Designing a minibinder against YajD

The target is YajD, a putative HNH nuclease from Bacillales; the sequence used may be just one domain of it. The site is mostly helical, with many lysines and arginines alongside aromatic and aliphatic side chains.

Target sequence: MNFYKLKIWKNKRVKVLKRDSYECQECKRYGRNRTATTVHHCNPLETHPQWRLESWNLLSLCTTCHDKMHDRNNNVLTTLGEYWRERVTKVSPLPRNISTKQQRTEEEDLFQ

Starting binder, 73 residues: MSEEERERELAEEMLEVARRLRARGFDENEIRIVLRWELYDIYDAMGEAEGANGAIDRIIERVIRRLRREANQ

Predicted complex (target, then binder):
């Protein structure tokens, strides 16, 4: 079954877009405002399926920036894709306060 | 608790997060992104994520303003 057709993915995609105010986060790094049209798996679905629905692994991008994340000929991340993968992984998982329970030791310092 | 009070309390919590991120080499735009994600999760846990972006934006700007002031001292 195609993951991207699942209702759970479609619902998560909308949540991430709303989190990001429908703005491309890569353009935002440069002080530009461009509408996001897709949600990117910073750690790719194929290599990290366990993180496919983790909000910290999901990034709202415009089409142009999304295309910059992938080397389509070699099916690997570009340098820009690796930048985002490293940055989101360093801050993940997000600490959970009361209503969620998934916590990792590396992220506790960011809230403490 | 008023909304202003909550925003002030969250800003204090996020300022500590921002200080740790800066110490780890994150620049200001990267800090803004992480703070948005943290604040969104907090509001989502309270069932208040819908419509929270205005409050989240205000909290982030308050934190960044203070972080800049600290960097200039």
């Amino acid at each position: 079954m195609n993951f991207y057709k699942l209702k759970i993915w479609k619902n998560k995609r909308v949540k991430v877009l709303k989190r990001d105010s429908y703005e491309c986060q890569e353009c935002k790094r440069y002080g530009r405002n461009r509408t996001a049209t897709t949600v990117h798996h910073c750690n790719p679905l194929e290599t990290h399926p366990q993180w496919r629905l983790e909000s910290w692994n999901l990034l709202s991008l415009c089409t142009t920036c999304h295309d910059k994340m992938h080397d389509r000929n070699n099916n690997v991340l570009t340098t820009l894709g690796e930048y985002w993968r490293e940055r989101v992984t360093k801050v993940s998982p997000l600490p959970r306060n009361i209503s969620t329970k998934q916590q990792r030791t590396e992220e506790e310092d960011l809230f403490q | 608790m008023s909304e202003e009070e909550r925003e002030r309390e969250l800003a204090e919590e996020m300022l500590e997060v921002a200080r740790r991120l800066r110490a780890r080499g994150f620049d200001e735009n990267e800090i803004r992104i992480v703070l948005r994600w943290e604040l969104y999760d907090i509001y989502d846990a309270m069932g208040e994520a819908e419509g929270a972006n205005g409050a989240i934006d205000r909290i982030i700007e308050r934190v960044i303003r203070r972080l800049r002031r600290e960097a200039n001292q």

All structures and binding effects here are model predictions, and experiments might show otherwise. Each round mutates the incumbent, the best binder so far, and is compared with it.

1. Is there any binding penalty from E30Q+D41N+E50R? Binder Glu30, on helix 2, pairs with the target's Arg87 and hydrogen-bonds to its Tyr83, while Asp41 and loop residue Glu50 pair with target Arg96 and Lys18. Yes, a large predicted penalty. No reliable binding arrangement emerges. Removing three salt bridges from a basic site is the likely cause, though the blame cannot be divided.

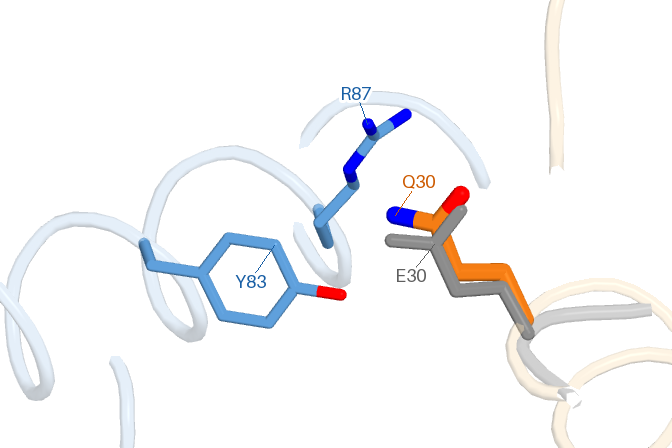
E30Q overlaid on the earlier pose near target Tyr83 and Arg87, with the old side chain gray, the new one orange and target residues blue. Throughout, dashed lines are the polar contacts of just the one model drawn; only those that persist from model to model count as bonds in the text.

2. Is D44L+N53D favourable or unfavourable for binding? Binder Asp44, on helix 2, pairs with target Lys15; Asn53, on helix 3, hydrogen-bonds to target Ser21 and the Lys18 backbone. Strongly unfavourable, the model predicts. The binder finds no convincing placement. Leucine cannot form the salt bridge and aspartate lacks asparagine's donor group, so either might contribute.

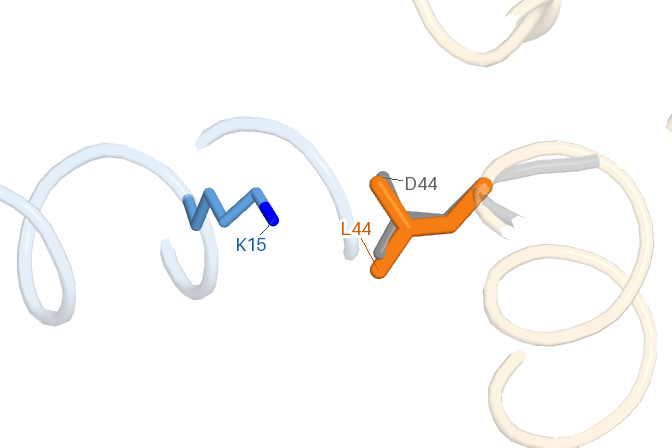
D44L overlaid on the earlier pose beside target Lys15.

3. Is the E38Q variant worth pursuing for binding? Binder Glu38, on helix 2, rests against target Leu94. Yes, it is predicted to bind better and becomes the incumbent. Gln38 only grazes target Phe111, and the binder's Asp41 loses its salt bridge to target Arg96. These contacts do not explain the gain, though a neutral amide may suit nonpolar neighbours better.

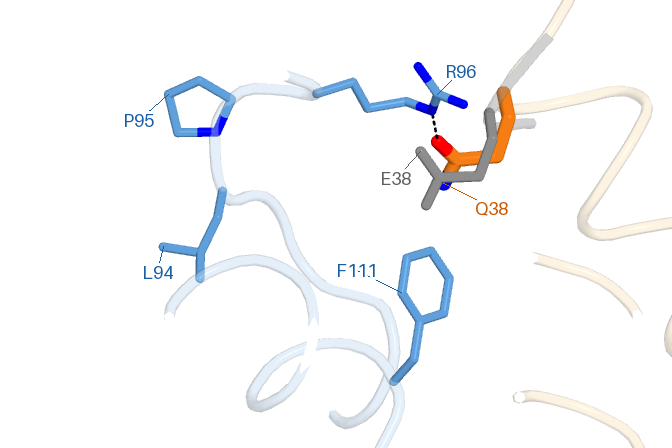
E38Q with target Leu94, Arg96 and Phe111.

4. With R20V+E30D+Q38Y, is binding tightened or loosened? Binder Arg20, on helix 1, and Gln38 both brush target Phe111, while Glu30 holds target Tyr83 and Arg87. Greatly loosened, by the look of the prediction. The complex is too uncertain to read. Aspartate may be too short to replace Glu30, or tyrosine too bulky at 38.

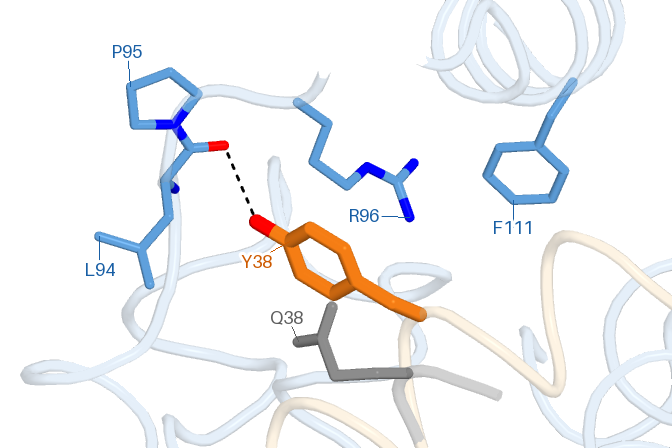
Q38Y with target Leu94, Arg96 and Phe111.

5. Does N29W+W37D+D44E carry a binding penalty? Binder Asn29 hydrogen-bonds to the backbone of target Arg29, and Asp44 pairs with target Lys15. Between them on helix 2, Trp37 nestles against the target's Arg19, Trp56, Leu59 and Val88 and hydrogen-bonds to its Asp20. Yes, a heavy computed penalty. No dependable pose remains. W37D is the main suspect, since it puts a small acid in a largely hydrophobic pocket, beside another acid.

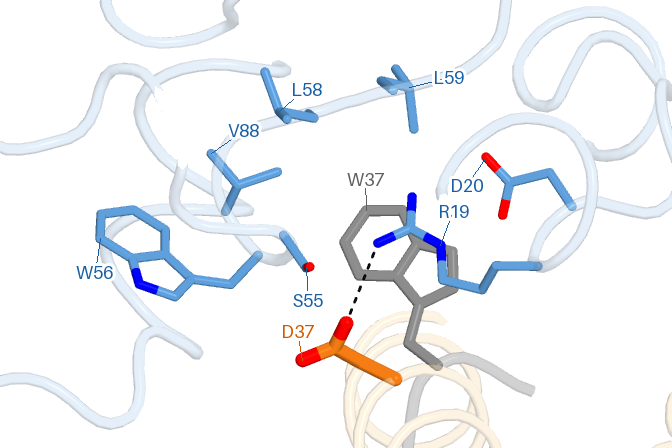
W37D among target Arg19, Asp20, Trp56, Leu59 and Val88.

6. Would you call Y40R favourable or unfavourable? Binder Tyr40, on helix 2, lies against target Lys15 and Arg19. Very unfavourable for predicted binding. This mutation alone leaves the model unsure where the binder sits. An aromatic ring can cover the long stems of basic side chains, whereas arginine probably repels their charged tips.

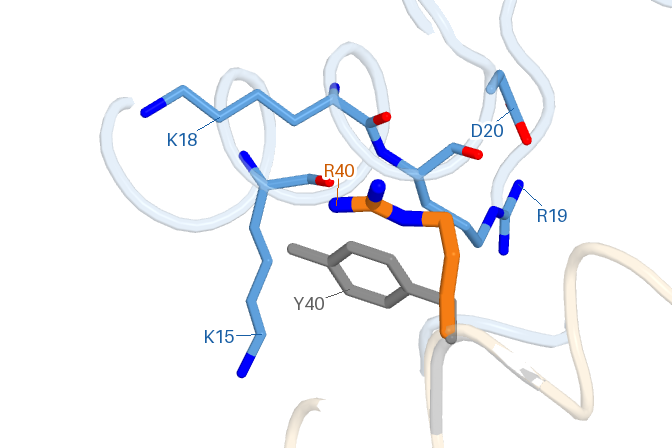
Y40R overlaid on the earlier pose near target Lys15, Lys18 and Arg19.

7. Is R24T+Y40Q worth pursuing? Binder Arg24, on helix 1, skims target Arg87, Lys90 and Leu110, and Tyr40 still covers target Lys15 and Arg19. No, it is expected to bind worse. The binder shifts: Thr24 grazes only Lys90, Gln40 keeps only Arg19, and the salt bridges to target Lys15 and Lys18 disappear. This fits a need for the ring at 40, although R24T may contribute.

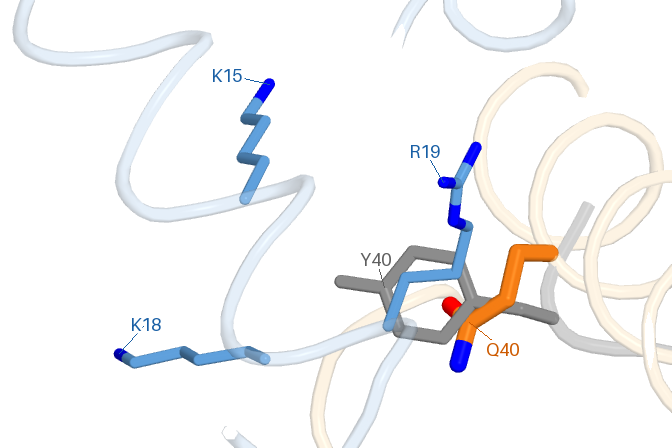
Y40Q with target Lys15, Lys18 and Arg19.

8. Does R36M+Q38V tighten or loosen binding? Binder Arg36, on helix 2, leans on target Arg19 and sits near the like-charged Lys28; Gln38 brushes target Phe111. It loosens it sharply in the model. No trustworthy pose is found, despite the removal of a possible repulsion. Arginine's polar tip may be useful, or branched valine may weaken the helix.

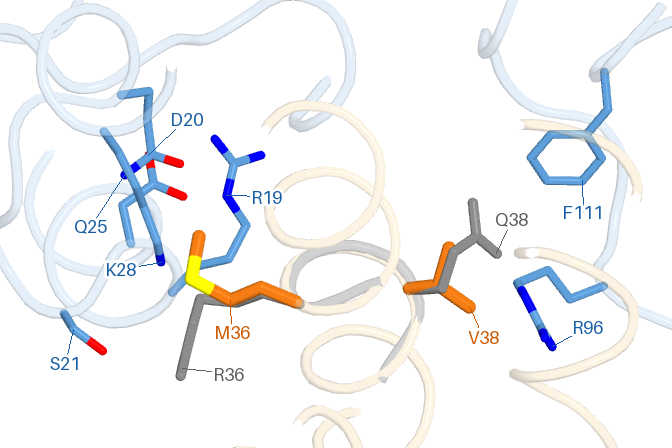
R36M and Q38V overlaid on the earlier pose near target Arg19, Lys28 and Phe111.

9. Any binding penalty from A23R+D44Y? Binder Ala23, on helix 1, has no lasting target contact, and Asp44 pairs with target Lys15. None; it brings a predicted bonus, and both mutations join the incumbent. Arg23 makes no lasting contact either, but Tyr44 lies against Lys15, and binder Ile33 gains contact with target Arg29. A ring along the lysine may outweigh the lost salt bridge, though neither mutation is tested alone.

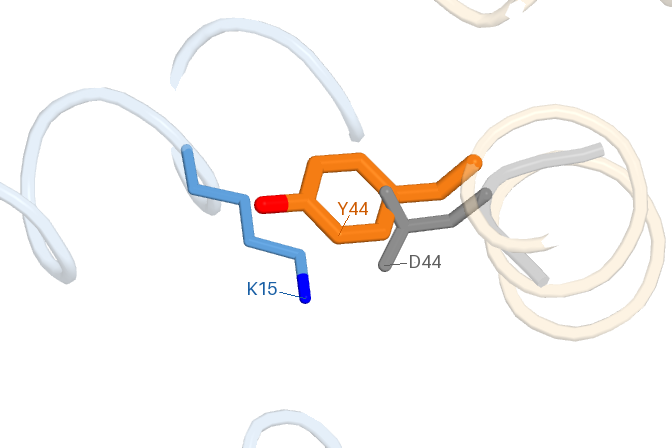
D44Y beside target Lys15.

10. Is G25P+R36D favourable or unfavourable? Binder Gly25, in a loop, just reaches target Arg87; Arg36 now hydrogen-bonds to target Ser21, still near Lys28. Highly unfavourable, as modelled. The binder has no well-defined position. Proline may distort the turn, while aspartate loses arginine's reach and could be repelled by target Asp20.

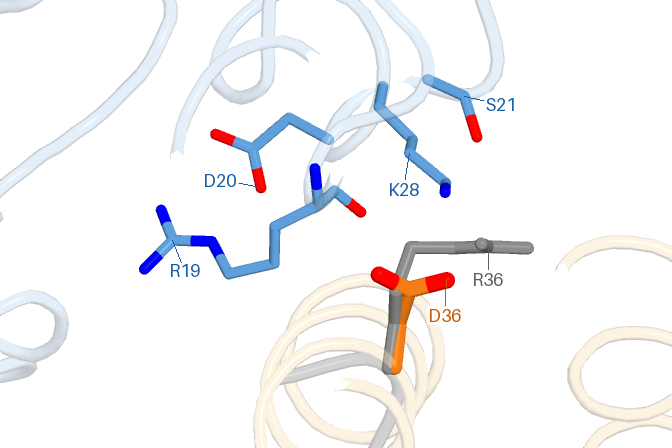
R36D overlaid on the earlier pose near target Asp20, Ser21 and Lys28.

11. Is R23E+N29Q worth pursuing for binding? Binder Arg23 makes no consistent target contact, while Asn29 lies against target Arg29 and hydrogen-bonds to its backbone. No, predicted binding is worse. Neither new residue engages the target, and the binder moves, separating its Phe26 from target Arg87 and its Glu30 from target Arg29 and Tyr83. Glutamine's extra carbon may spoil a closely fitted hydrogen bond.

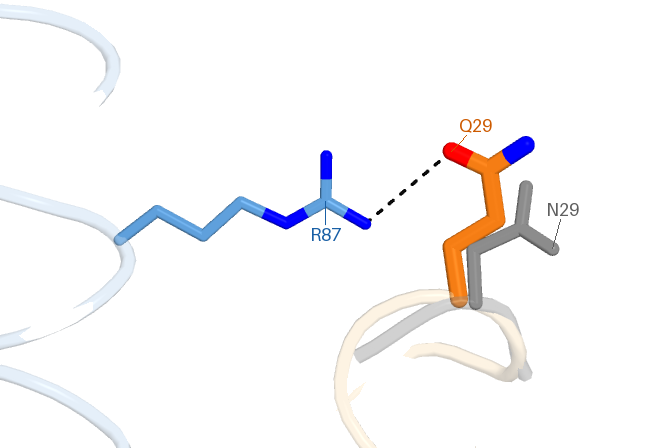
N29Q near target Arg87, with the old binder overlaid on the new pose.

12. With R23M+E30V, is binding tightened or loosened? Binder Arg23 remains uninvolved, whereas Glu30 contacts target Arg29, Tyr83 and Arg87. Much loosened, going by the computation. Its placement is unresolved. Valine can make neither the salt bridge nor the hydrogen bond, so E30V is the likelier cause.

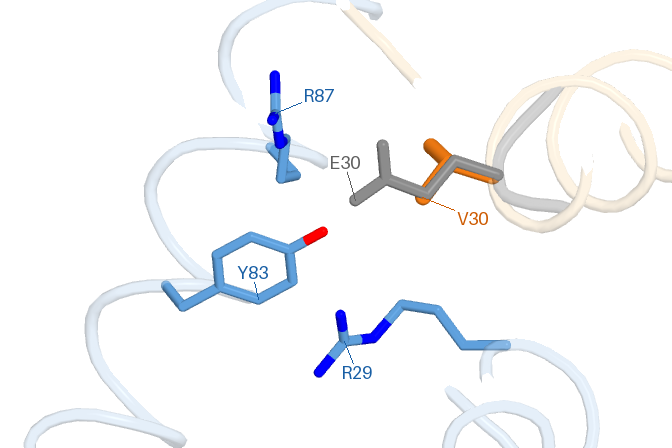
E30V overlaid on the earlier pose near target Arg29, Tyr83 and Arg87.

13. Is there a binding penalty from R20A+D41E? Neither binder Arg20 nor Asp41 now touches the target consistently. None; the model predicts a gain, making this the incumbent. Ala20 stays out of contact, but Glu41 pairs with target Lys15 and hydrogen-bonds to target Ser55, while binder Arg36 lets go of target Ser21. The longer acid plausibly reaches partners that aspartate cannot, although R20A may also help.

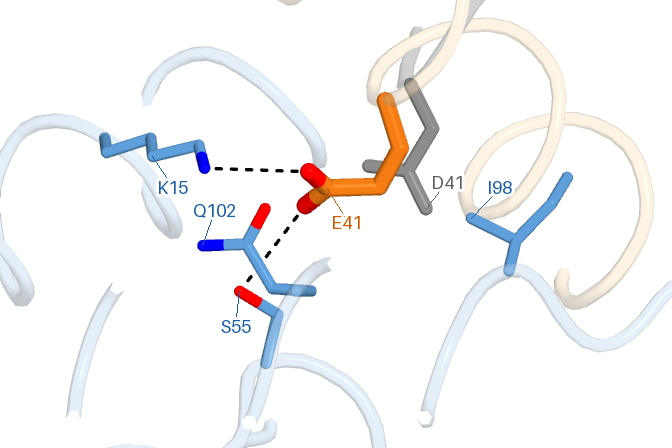
D41E with target Lys15 and Ser55.

14. Is F26Y favourable or unfavourable for binding? Binder Phe26, in the loop before helix 2, sits against target Arg87 and Val91. Strongly unfavourable in the prediction. Tyr26 lies against target Lys90, Val91 and Leu94 instead, and the binder shifts. Despite some new packing, its Arg24 and Asn29 lose hydrogen bonds to the target backbone. The added hydroxyl apparently fits poorly where phenylalanine sat.

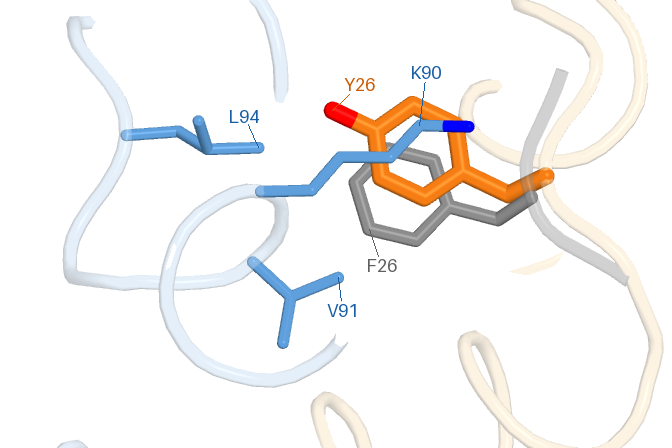
F26Y near target Lys90, Val91 and Leu94, with the old binder overlaid on the new pose.

15. Is V17I+R24M+R62E worth pursuing? On the binder's helix 1, Val17 contacts target Leu94 and Arg24 hydrogen-bonds to the backbone of target Lys90; Arg62, on helix 3, has no regular partner on the target. Yes, it is expected to bind better and replaces the incumbent. Ile17 only grazes Leu94, Met24 skims target Arg87 and Lys90, and Glu62 stays uninvolved. Binder Arg36 regains target Ser21. The contacts explain little, but a more negative binder may suit this basic surface.

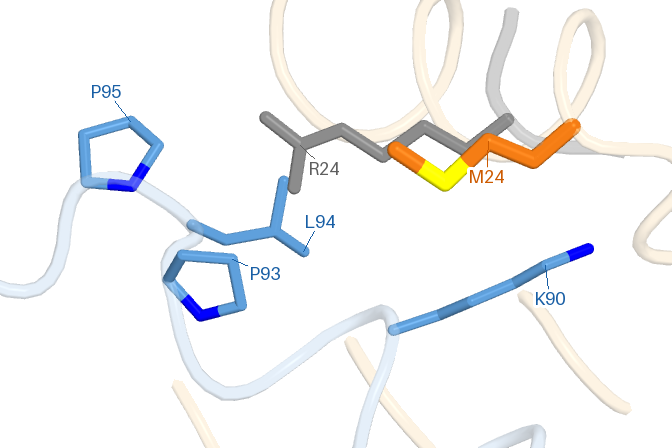
R24M with target Lys90, Pro93 and Leu94.

16. Does I42N+Y44Q+A45M tighten or loosen binding? On the binder's helix 2, Ile42 and Ala45 have no lasting target contact, while Tyr44 covers target Lys15. It loosens it, the model suggests. Asn42 and Met45 merely brush target Ile98 and Gln103. Gln44 loses Lys15, as do binder Tyr40 and Glu41, hinting that Tyr44 holds that lysine in place for its neighbours.

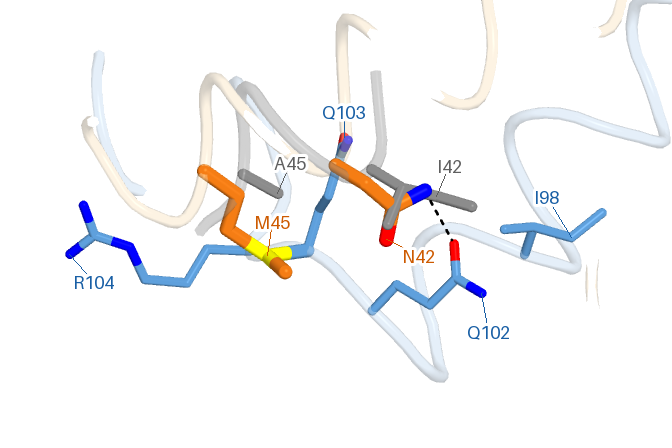
A45M and I42N with target Ile98, Gln102 and Gln103.

The best design is the round 15 incumbent, carrying V17I+R20A+A23R+R24M+E38Q+D41E+D44Y+R62E. Its modelled interface is confident, and its predicted binding is far better than the starting binder's.

Final sequence: MSEEERERELAEEMLEIARALRRMGFDENEIRIVLRWQLYEIYYAMGEAEGANGAIDRIIEEVIRRLRREANQ

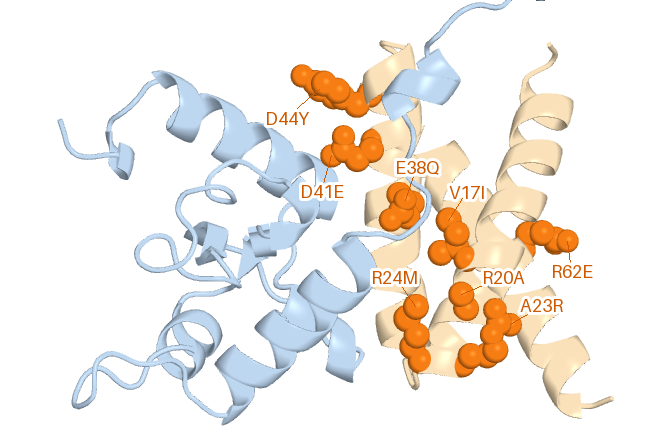
The final complex, with the target pale blue, the binder pale orange and side chains that differ from the start as orange spheres.

The predictions favour a binder whose second helix carries the interface. Trp37 sits against target Arg19, Leu59 and Val88 and hydrogen-bonds to Asp20, supported by hydrophobic Ile33 and Val34. Binder Phe26, Tyr40 and Tyr44 lay rings against the target's basic side chains. Glutamates at binder positions 30, 41 and 50 pair with target Arg29 and Arg87, Lys15, and Lys18 respectively. Binder Asn29 and Arg36 supply hydrogen bonds, and neutral glutamine is preferred to glutamate at 38.

The clearest things to avoid are tyrosine at binder position 26 and arginine at 40. Evidence from combined mutations also argues, less firmly, against shortening or neutralising Glu30, lengthening Asn29, or replacing Arg36, Trp37 or Tyr44.